A phenylalanine, with a tyrosine beside it, forms the aromatic landmark of a mostly helical site on the target, a bAvd-like domain-containing protein.

Target sequence: MAVDFANIGPTCQKIEDMIAYARPIIGRWPVFYRYTLGEDIYQQMILLLRLATKARLRHYNKTTLQELDTEKEILKTLIRLANGTEYSDKNGGRRKLLSDHSYGVWSEKMFEIGRLIGGWIASVTKEKDSKND

The starting design is a 63-residue minibinder that meets this site with two helices: MRDLSPRQFFRLLVRILRALIVAARSSSSDEGGPDRERAIEALLRAMRRFLEAFAEADEARDR

Computed backbone of the complex, before any changes:
């Protein structure tokens, strides 16, 4: 087997690491936001893990990887929405739902996941072209 | 049918956002590109306003 697995294992692991980072952040949001945006973000992260796992187990996985890449972009957009959303804390101050610091850390995790997905797609495309030549 | 909860309505907005992002990524034509990006940005602003308005109403009810 000459397939390069360098991007497969790390992709799932980085998604798991992101979920572990994000769960306590979402868990501290006001209840309304947890049940709306928080639930959608959480389910989107689980979807990424499911797609990455599915791609890992399939022989022909380019379509699954392209779906994974699209769902990753959707998650980036939801995270950006969280950083752009404010609420009034109990002392009357305005707070971002997702702080600039947490947004930066989460965005770096998303960038690395995107890089791994892109490398995985490139690897599968190159392998397929060689085989079908 | 008219009585969508804020959660259900927000999920509908996410579905629309998803469709716009998918369409933007599927098109290789540049004719609609700036309009699709503008639509995505407009939807994100609307989603933010929706969340903030309903969160404020929810807090006022609990006081």
């Amino acid at each position: 087997m000459a397939v390069d697995f360098a991007n497969i294992g790390p992709t799932c692991q980085k998604i798991e690491d992101m979920i572990a980072y994000a769960r306590p952040i979402i868990g501290r949001w006001p209840v309304f936001y947890r049940y709306t945006l928080g639930e959608d973000i959480y389910q989107q992260m689980i979807l990424l893990l499911r797609l990455a796992t599915k791609a890992r187990l399939r022989h022909y996985n380019k379509t699954t990887l392209q779906e994974l890449d699209t769902e990753k972009e959707i998650l980036k957009t939801l995270i950006r929405l969280a950083n752009g959303t404010e609420y009034s804390d109990k002392n009357g101050g305005r707070r971002k739902l997702l702080s600039d610091h947490s947004y930066g850390v989460w965005s770096e995790k998303m960038f690395e996941i995107g890089r791994l997905i892109g490398g995985w797609i490139a690897s599968v495309t190159k392998e397929k072209d060689s085989k079908n030549d | 049918m008219r009585d969508l909860s804020p959660r259900q309505f927000f999920r509908l907005l996410v579905r629309i956002l998803r469709a716009l992002i998918v369409a933007a990524r599927s098109s290789s034509s540049d004719e609609g590109g700036p309009d699709r990006e503008r639509a995505i940005e407009a939807l994100l602003r609307a989603m933010r306003r929706f969340l903030e308005a309903f969160a404020e109403a929810d807090e006022a009810r609990d006081r």

All structures and changes in binding described here come from computer prediction, with no laboratory measurement. Each step mutates the parent sequence, meaning the best design so far, and is compared with it. Residues belong to the binder unless identified as the target's.

Problem: Val22, in the first helix, only grazes target Thr70. What does V22T do?

Solution: Predicted binding is essentially unchanged. Threonine brushes target Thr70 and Ile74, and a side chain of similar size probably matters little at this margin. The parent sequence stays as it is.

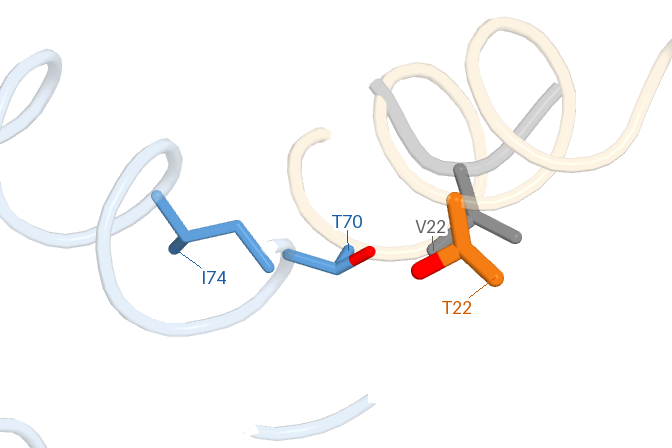
V22T is shown with the old side chain in gray, the new one in orange, and target Thr70 and Ile74 in blue. Throughout, dashed lines are the polar contacts of just the one model drawn; some don't hold up in repeat predictions, and the text doesn't count them.

Problem: Glu56, in the second helix, forms a salt bridge with target Arg94. How does E56G fare?

Solution: This step leaves predicted binding about the same and is not kept. Glycine makes no lasting contact, which suggests that the bridge is dispensable, as charge pairs open to water often are.

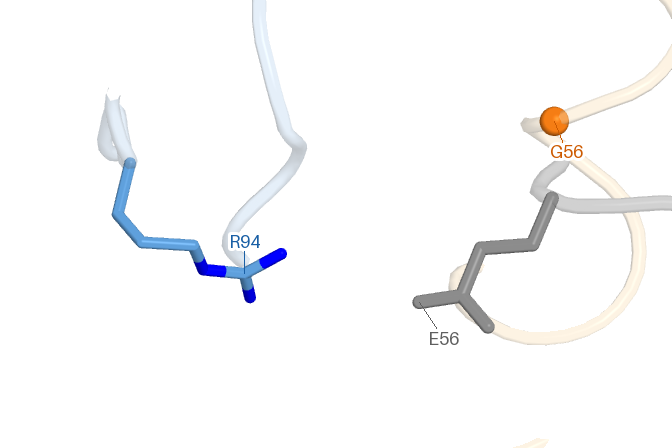
E56G appears beside target Arg94.

Problem: Val14 lightly contacts target Asp40 and Leu78, while Asp58 and Glu59 skim target Phe32 and Ser88, respectively. What follows from V14P, D58H and E59V together?

Solution: Predicted binding is greatly reduced, and the mutations are dropped. Pro14 rests against target Asp40 and His58 against target Phe32, while Val59 has no steady partner. Phe10 loses target Leu81. Proline may distort the first helix, though this step cannot separate the mutations.

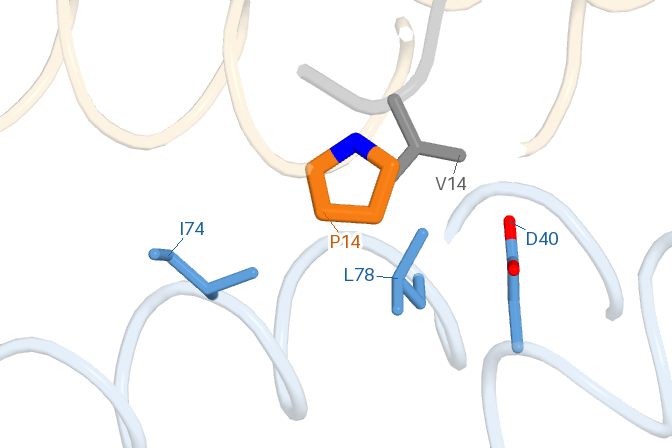
V14P is drawn with target Asp40, Ile74 and Leu78.

Problem: Arg7, in the first helix, hydrogen-bonds to the backbone of target Tyr35 and Thr36, lies against target Glu39 and pairs with target Asp40. What is the effect of R7V?

Solution: Predicted binding is improved, and R7V enters the parent sequence. Val7 sits against target Thr36, which Leu51 now also reaches, and Val14 settles onto target Asp40. A compact side chain may let the surfaces fit more closely, outweighing the lost polar contacts.

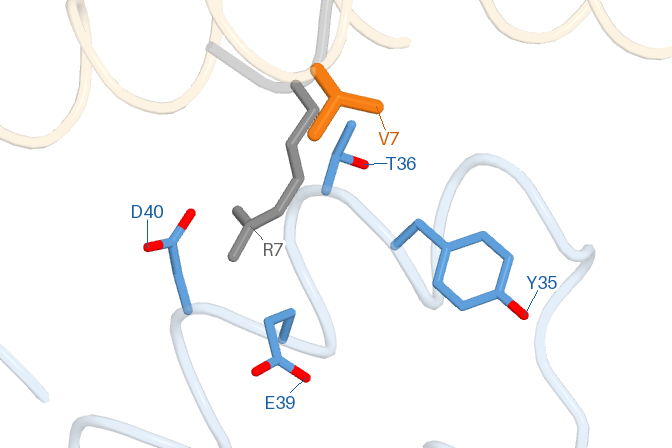
R7V is shown with target Tyr35, Thr36, Glu39 and Asp40.

Problem: Phe50, in the second helix, has no consistent contact with the target. What happens with F50H?

Solution: Predicted binding is reduced, so phenylalanine stays. Histidine also finds no partner, yet Val14 slips from target Asp40 and Glu52 loses its packing against target Glu86. Direct contacts do not explain this; Phe50 may support the binder's own fold.

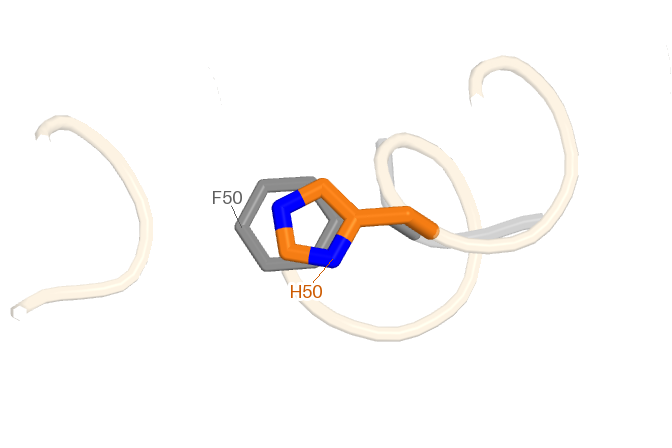
F50H is shown with no target residue near enough to draw.

Problem: Phe10, in the first helix, nestles against target Thr36, Leu37 and Leu81. How does the design respond to F10V?

Solution: Predicted binding is sharply reduced, and Phe10 is retained. Valine reaches only target Thr36, while Val7, Val14 and Leu51 also lose contacts. It seems too short to replace a ring that spans the hydrophobic patch formed by the target's leucines.

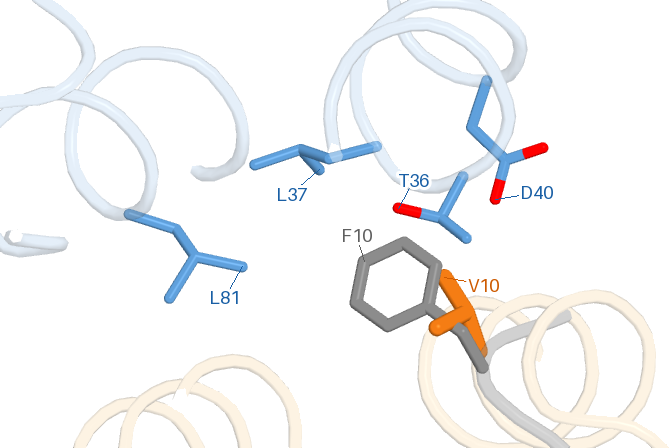
F10V appears among target Thr36, Leu37, Asp40 and Leu81.

Problem: Val14 now lies against target Asp40. What does V14P do alone?

Solution: Predicted binding is greatly reduced, and the mutation is discarded. The binder can no longer be placed reliably on the target. Proline lacks the backbone hydrogen-bond donor that a helix needs, which probably explains this result and could account for the earlier step containing V14P.

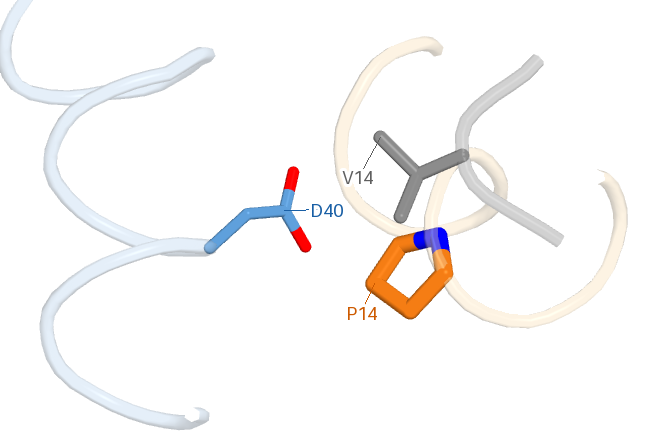
The V14P variant is laid onto the parent's pose beside target Asp40.

Problem: Arg48 lies along target Leu81, Gly84 and Thr85 and hydrogen-bonds to that glycine's backbone. Glu52 contacts target Glu86 and bonds to its backbone, and Glu59 grazes target Ser88. What comes of R48T, E52T and E59W, all in the second helix?

Solution: Together they reduce predicted binding, and none is kept. Thr52 preserves the backbone bond and Trp59 meets target Tyr87 and Ser88, but Thr48 only skims the arginine's partners. Leu51 shifts from target Thr36 and Leu37 toward target Thr85. New contacts at the edge apparently fail to repay looser central packing.

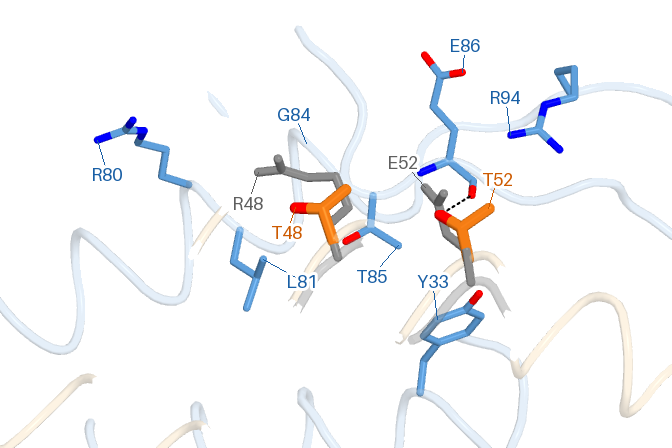
E52T and R48T are shown with target residues including Leu81, Gly84, Thr85 and Glu86.

Problem: Arg11 pairs with target Asp40 and bonds to the backbone of target Tyr35. Met47 rests on target Leu81, and Glu56 brushes target Ser88 and Arg94. How do R11G, M47E and E56Y fare?

Solution: Predicted binding is much reduced, leaving the parent sequence in place. No dependable arrangement of the complex emerges. Removing a salt bridge and placing a charge against leucine are both plausible causes, but neither is isolated.

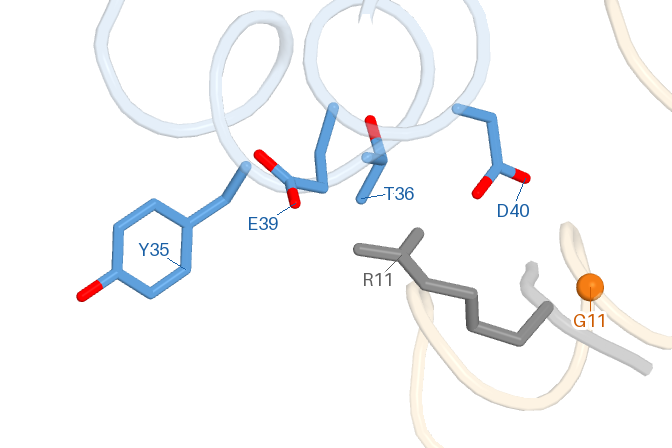
R11G is drawn with target Tyr35, Thr36, Glu39 and Asp40.

Problem: Val22 still just reaches target Thr70. What does V22T do in a parent sequence carrying R7V?

Solution: Again, predicted binding is practically unchanged, and valine stays. Threonine makes only glancing contact with target Thr70 and Ile74, consistent with a peripheral position.

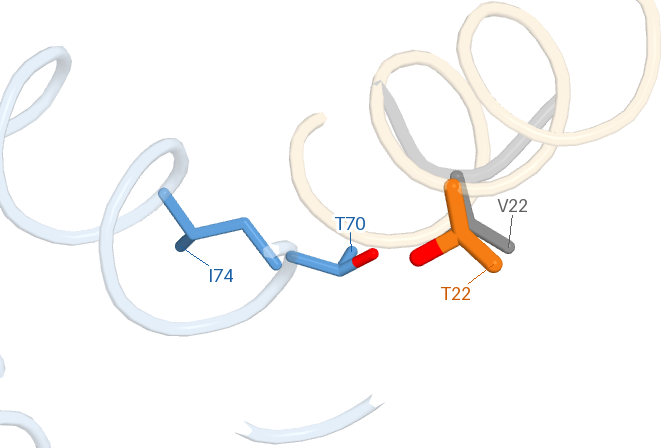
V22T appears next to target Thr70 and Ile74.

Problem: Ile21 contacts target Ile74 and Thr77, Leu44 also meets that threonine, and Arg48 covers target Leu81, Gly84 and Thr85. What results from I21Y, L44M and R48L?

Solution: The combination strongly reduces predicted binding and is set aside. Tyr21 meets target Thr70, Glu73 and Ile74, Met44 moves to target Leu81, and Leu48 to target Tyr33. Glu52 loses its bond to the backbone of target Glu86. These changed partners suggest that the binder shifts into a poorer fit, with no single mutation clearly responsible.

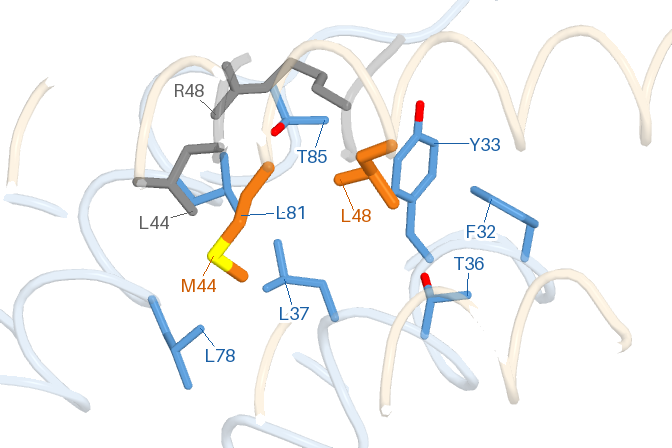
R48L and L44M are shown with the old binder laid onto the new pose, near target residues including Tyr33 and Leu81.

Problem: Leu44 touches target Thr77, Arg48 lies over target Leu81, Gly84 and Thr85, and the terminal Arg63 grazes target Lys90. What about L44E, R48Y and R63L?

Solution: Predicted binding is greatly reduced, so none carries forward. Glu44 keeps target Thr77 and forms a salt bridge with target Arg80. Tyr48 bonds to that arginine's backbone and contacts target Leu81 and Gly84, while Leu63 has no stable partner. However, Pro6, Phe10 and Ile21 lose target Phe32, Leu81 and Thr77, respectively, which may cost more than the polar contacts supply.

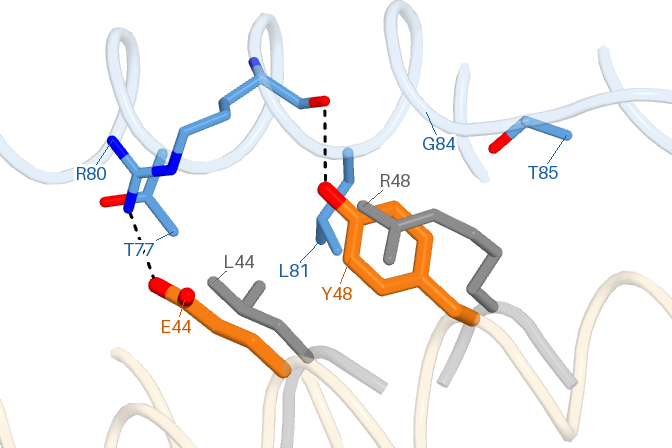
R48Y and L44E are drawn with target Thr77, Arg80, Leu81, Gly84 and Thr85.

Problem: Phe10 and Leu51 share target Thr36, Leu37 and Leu81, and Leu51 also meets target Tyr33. Arg25 pairs with target Asp69, hydrogen-bonds to target Thr70 and touches target Glu73. What do F10M, R25P and L51R do?

Solution: Predicted binding is severely reduced, and the parent sequence stands. The binder's position becomes uncertain. A lost aromatic ring, a proline in a helix and a charge in the hydrophobic patch could each contribute.

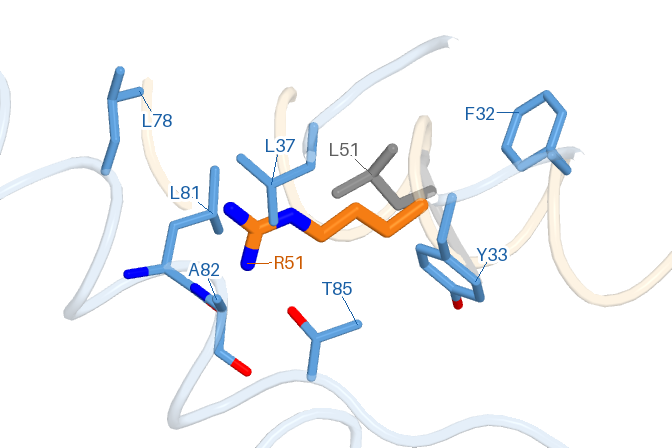
L51R is shown with the variant overlaid on the parent's pose, near target residues including Tyr33, Leu37 and Leu81.

Problem: Leu44 rests on target Thr77, Glu52 engages target Glu86, and Glu56 skims target Ser88 and Arg94. How do L44E, E52N and E56Q turn out?

Solution: This step greatly reduces predicted binding and is not adopted. Asn52 keeps the backbone bond, and Gln56 makes no lasting contact. Glu44 again pairs with target Arg80, while Glu41 loses its own bridge to that residue and Phe10 again loses target Leu81. The repetition casts suspicion on L44E, although it is not tested alone.

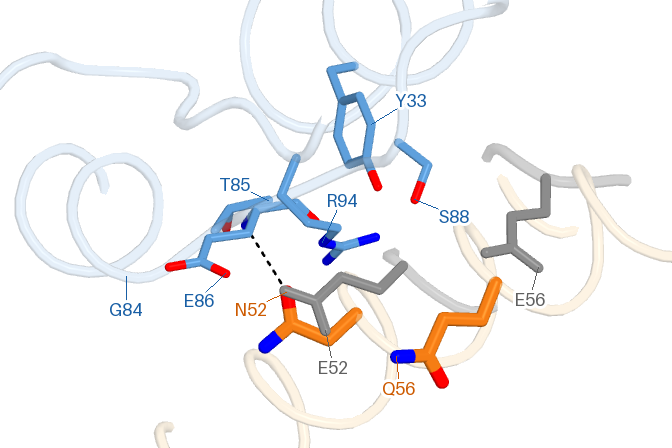
E52N and E56Q appear with target residues including Glu86, Ser88 and Arg94.

Problem: Arg25 engages target Asp69, Thr70 and Glu73; Leu51 sits among target Tyr33, Thr36, Leu37 and Leu81; and Glu56 brushes target Ser88 and Arg94. What follows from R25N, L51E and E56V?

Solution: Predicted binding is steeply reduced, and the mutations are dropped. The complex is too uncertain for its contacts to be read. Burying a charge at position 51 is a likely cost, and losing the Arg25 salt bridge may add to it.

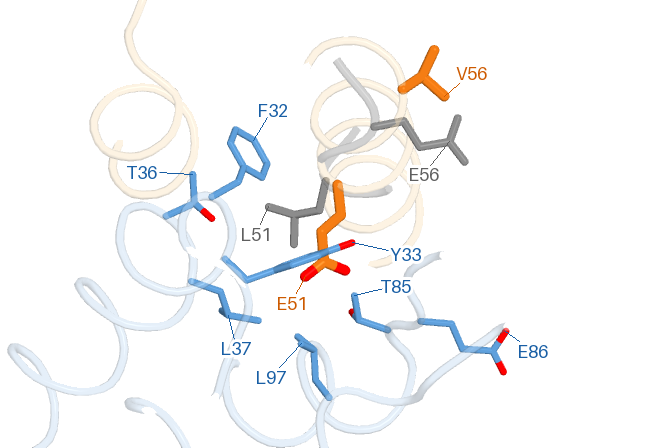
L51E and E56V are shown with the variant overlaid on the parent's pose, near target residues including Tyr33, Leu37 and Glu86.

Problem: Val14 lies against target Asp40, Leu44 against target Thr77, and Phe54 against target Phe32. What is the effect of V14T, L44V and F54M?

Solution: Predicted binding is improved, and all three join the parent sequence. Thr14 keeps its contact with target Asp40 and adds a hydrogen bond to it, Val44 meets target Leu81, and Met54 stays on target Phe32. A hydroxyl beside a carboxylate and a small nonpolar group beside leucine both plausibly help, but the credit cannot be divided.

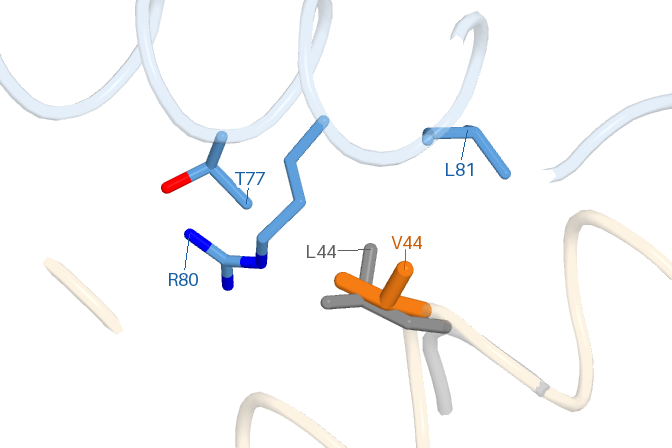
L44V is drawn with target Thr77, Arg80 and Leu81.

Problem: Asp62, at the end of the second helix, has no regular partner on the target. What does the charge reversal D62R do?

Solution: Predicted binding remains roughly unchanged, and aspartate stays. Arginine also forms no persistent contact, so charge here seems to matter little.

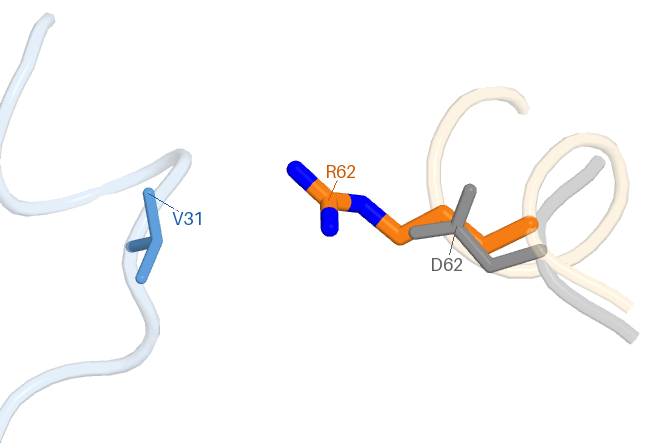
D62R is shown with target Val31.

Problem: Arg11 forms a salt bridge with target Asp40 and hydrogen-bonds to the backbone of target Tyr35. What does the charge reversal R11E do?

Solution: Predicted binding is reduced, so arginine is retained. Glu11 holds no steady contact, and Pro6, Thr14 and Leu51 lose packing against target Phe32, Asp40 and Thr36, respectively. Glutamate cannot donate the hydrogen bond and is probably repelled by target Glu39 and Asp40.

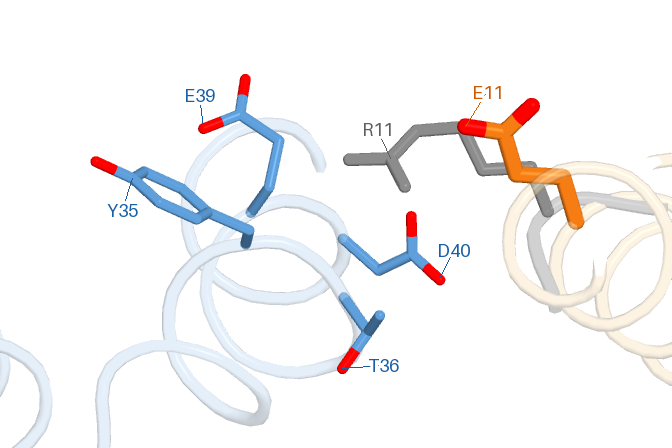
R11E appears with target Tyr35, Thr36, Glu39 and Asp40.

The best design overall carries R7V, V14T, L44V and F54M, and its predicted binding is improved over the start, with a confidently modelled interface: MRDLSPVQFFRLLTRILRALIVAARSSSSDEGGPDRERAIEALVRAMRRFLEAMAEADEARDR

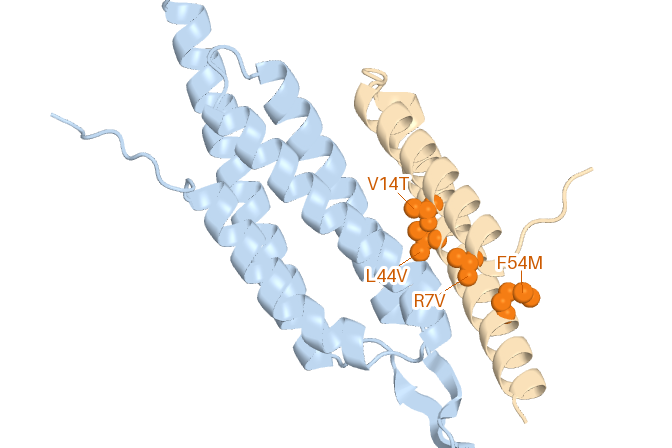
The whole final complex shows the target in pale blue and the binder in pale orange, with side chains that differ from the start as orange spheres.

The predictions favor a hydrophobic center over target Tyr33, Thr36, Leu37 and Leu81. The clearest evidence is for a large side chain at position 10, where phenylalanine far outperforms valine, and a compact one at position 7, where valine outperforms arginine. Nonpolar Val44, Met47 and Leu51 complete this patch, though their support comes from combined mutations. On either side, Pro6, Met54 and Ala55 cover target Phe32, and Leu17 and Ile21 meet target Thr77.

Around that center, the predictions favor polar groups matched to the target: a positive Arg11 and, less certainly, a hydrogen-bonding Thr14 at target Asp40. The best design also keeps Arg18, Arg25 and Glu41 paired with target Glu71, Asp69 and Arg80, respectively, and Arg48 and Glu52 bonded to the target's backbone, although none of these is tested alone. Positions 22, 56 and 62 tolerate the single mutations tried.

The predictions disfavor proline within the first helix at position 14, a negative charge at 11, and histidine in place of Phe50, even though that residue has no steady target contact. On the weaker evidence of combined mutations, they also disfavor replacing Arg48 or putting a charge at 44, 47 or 51.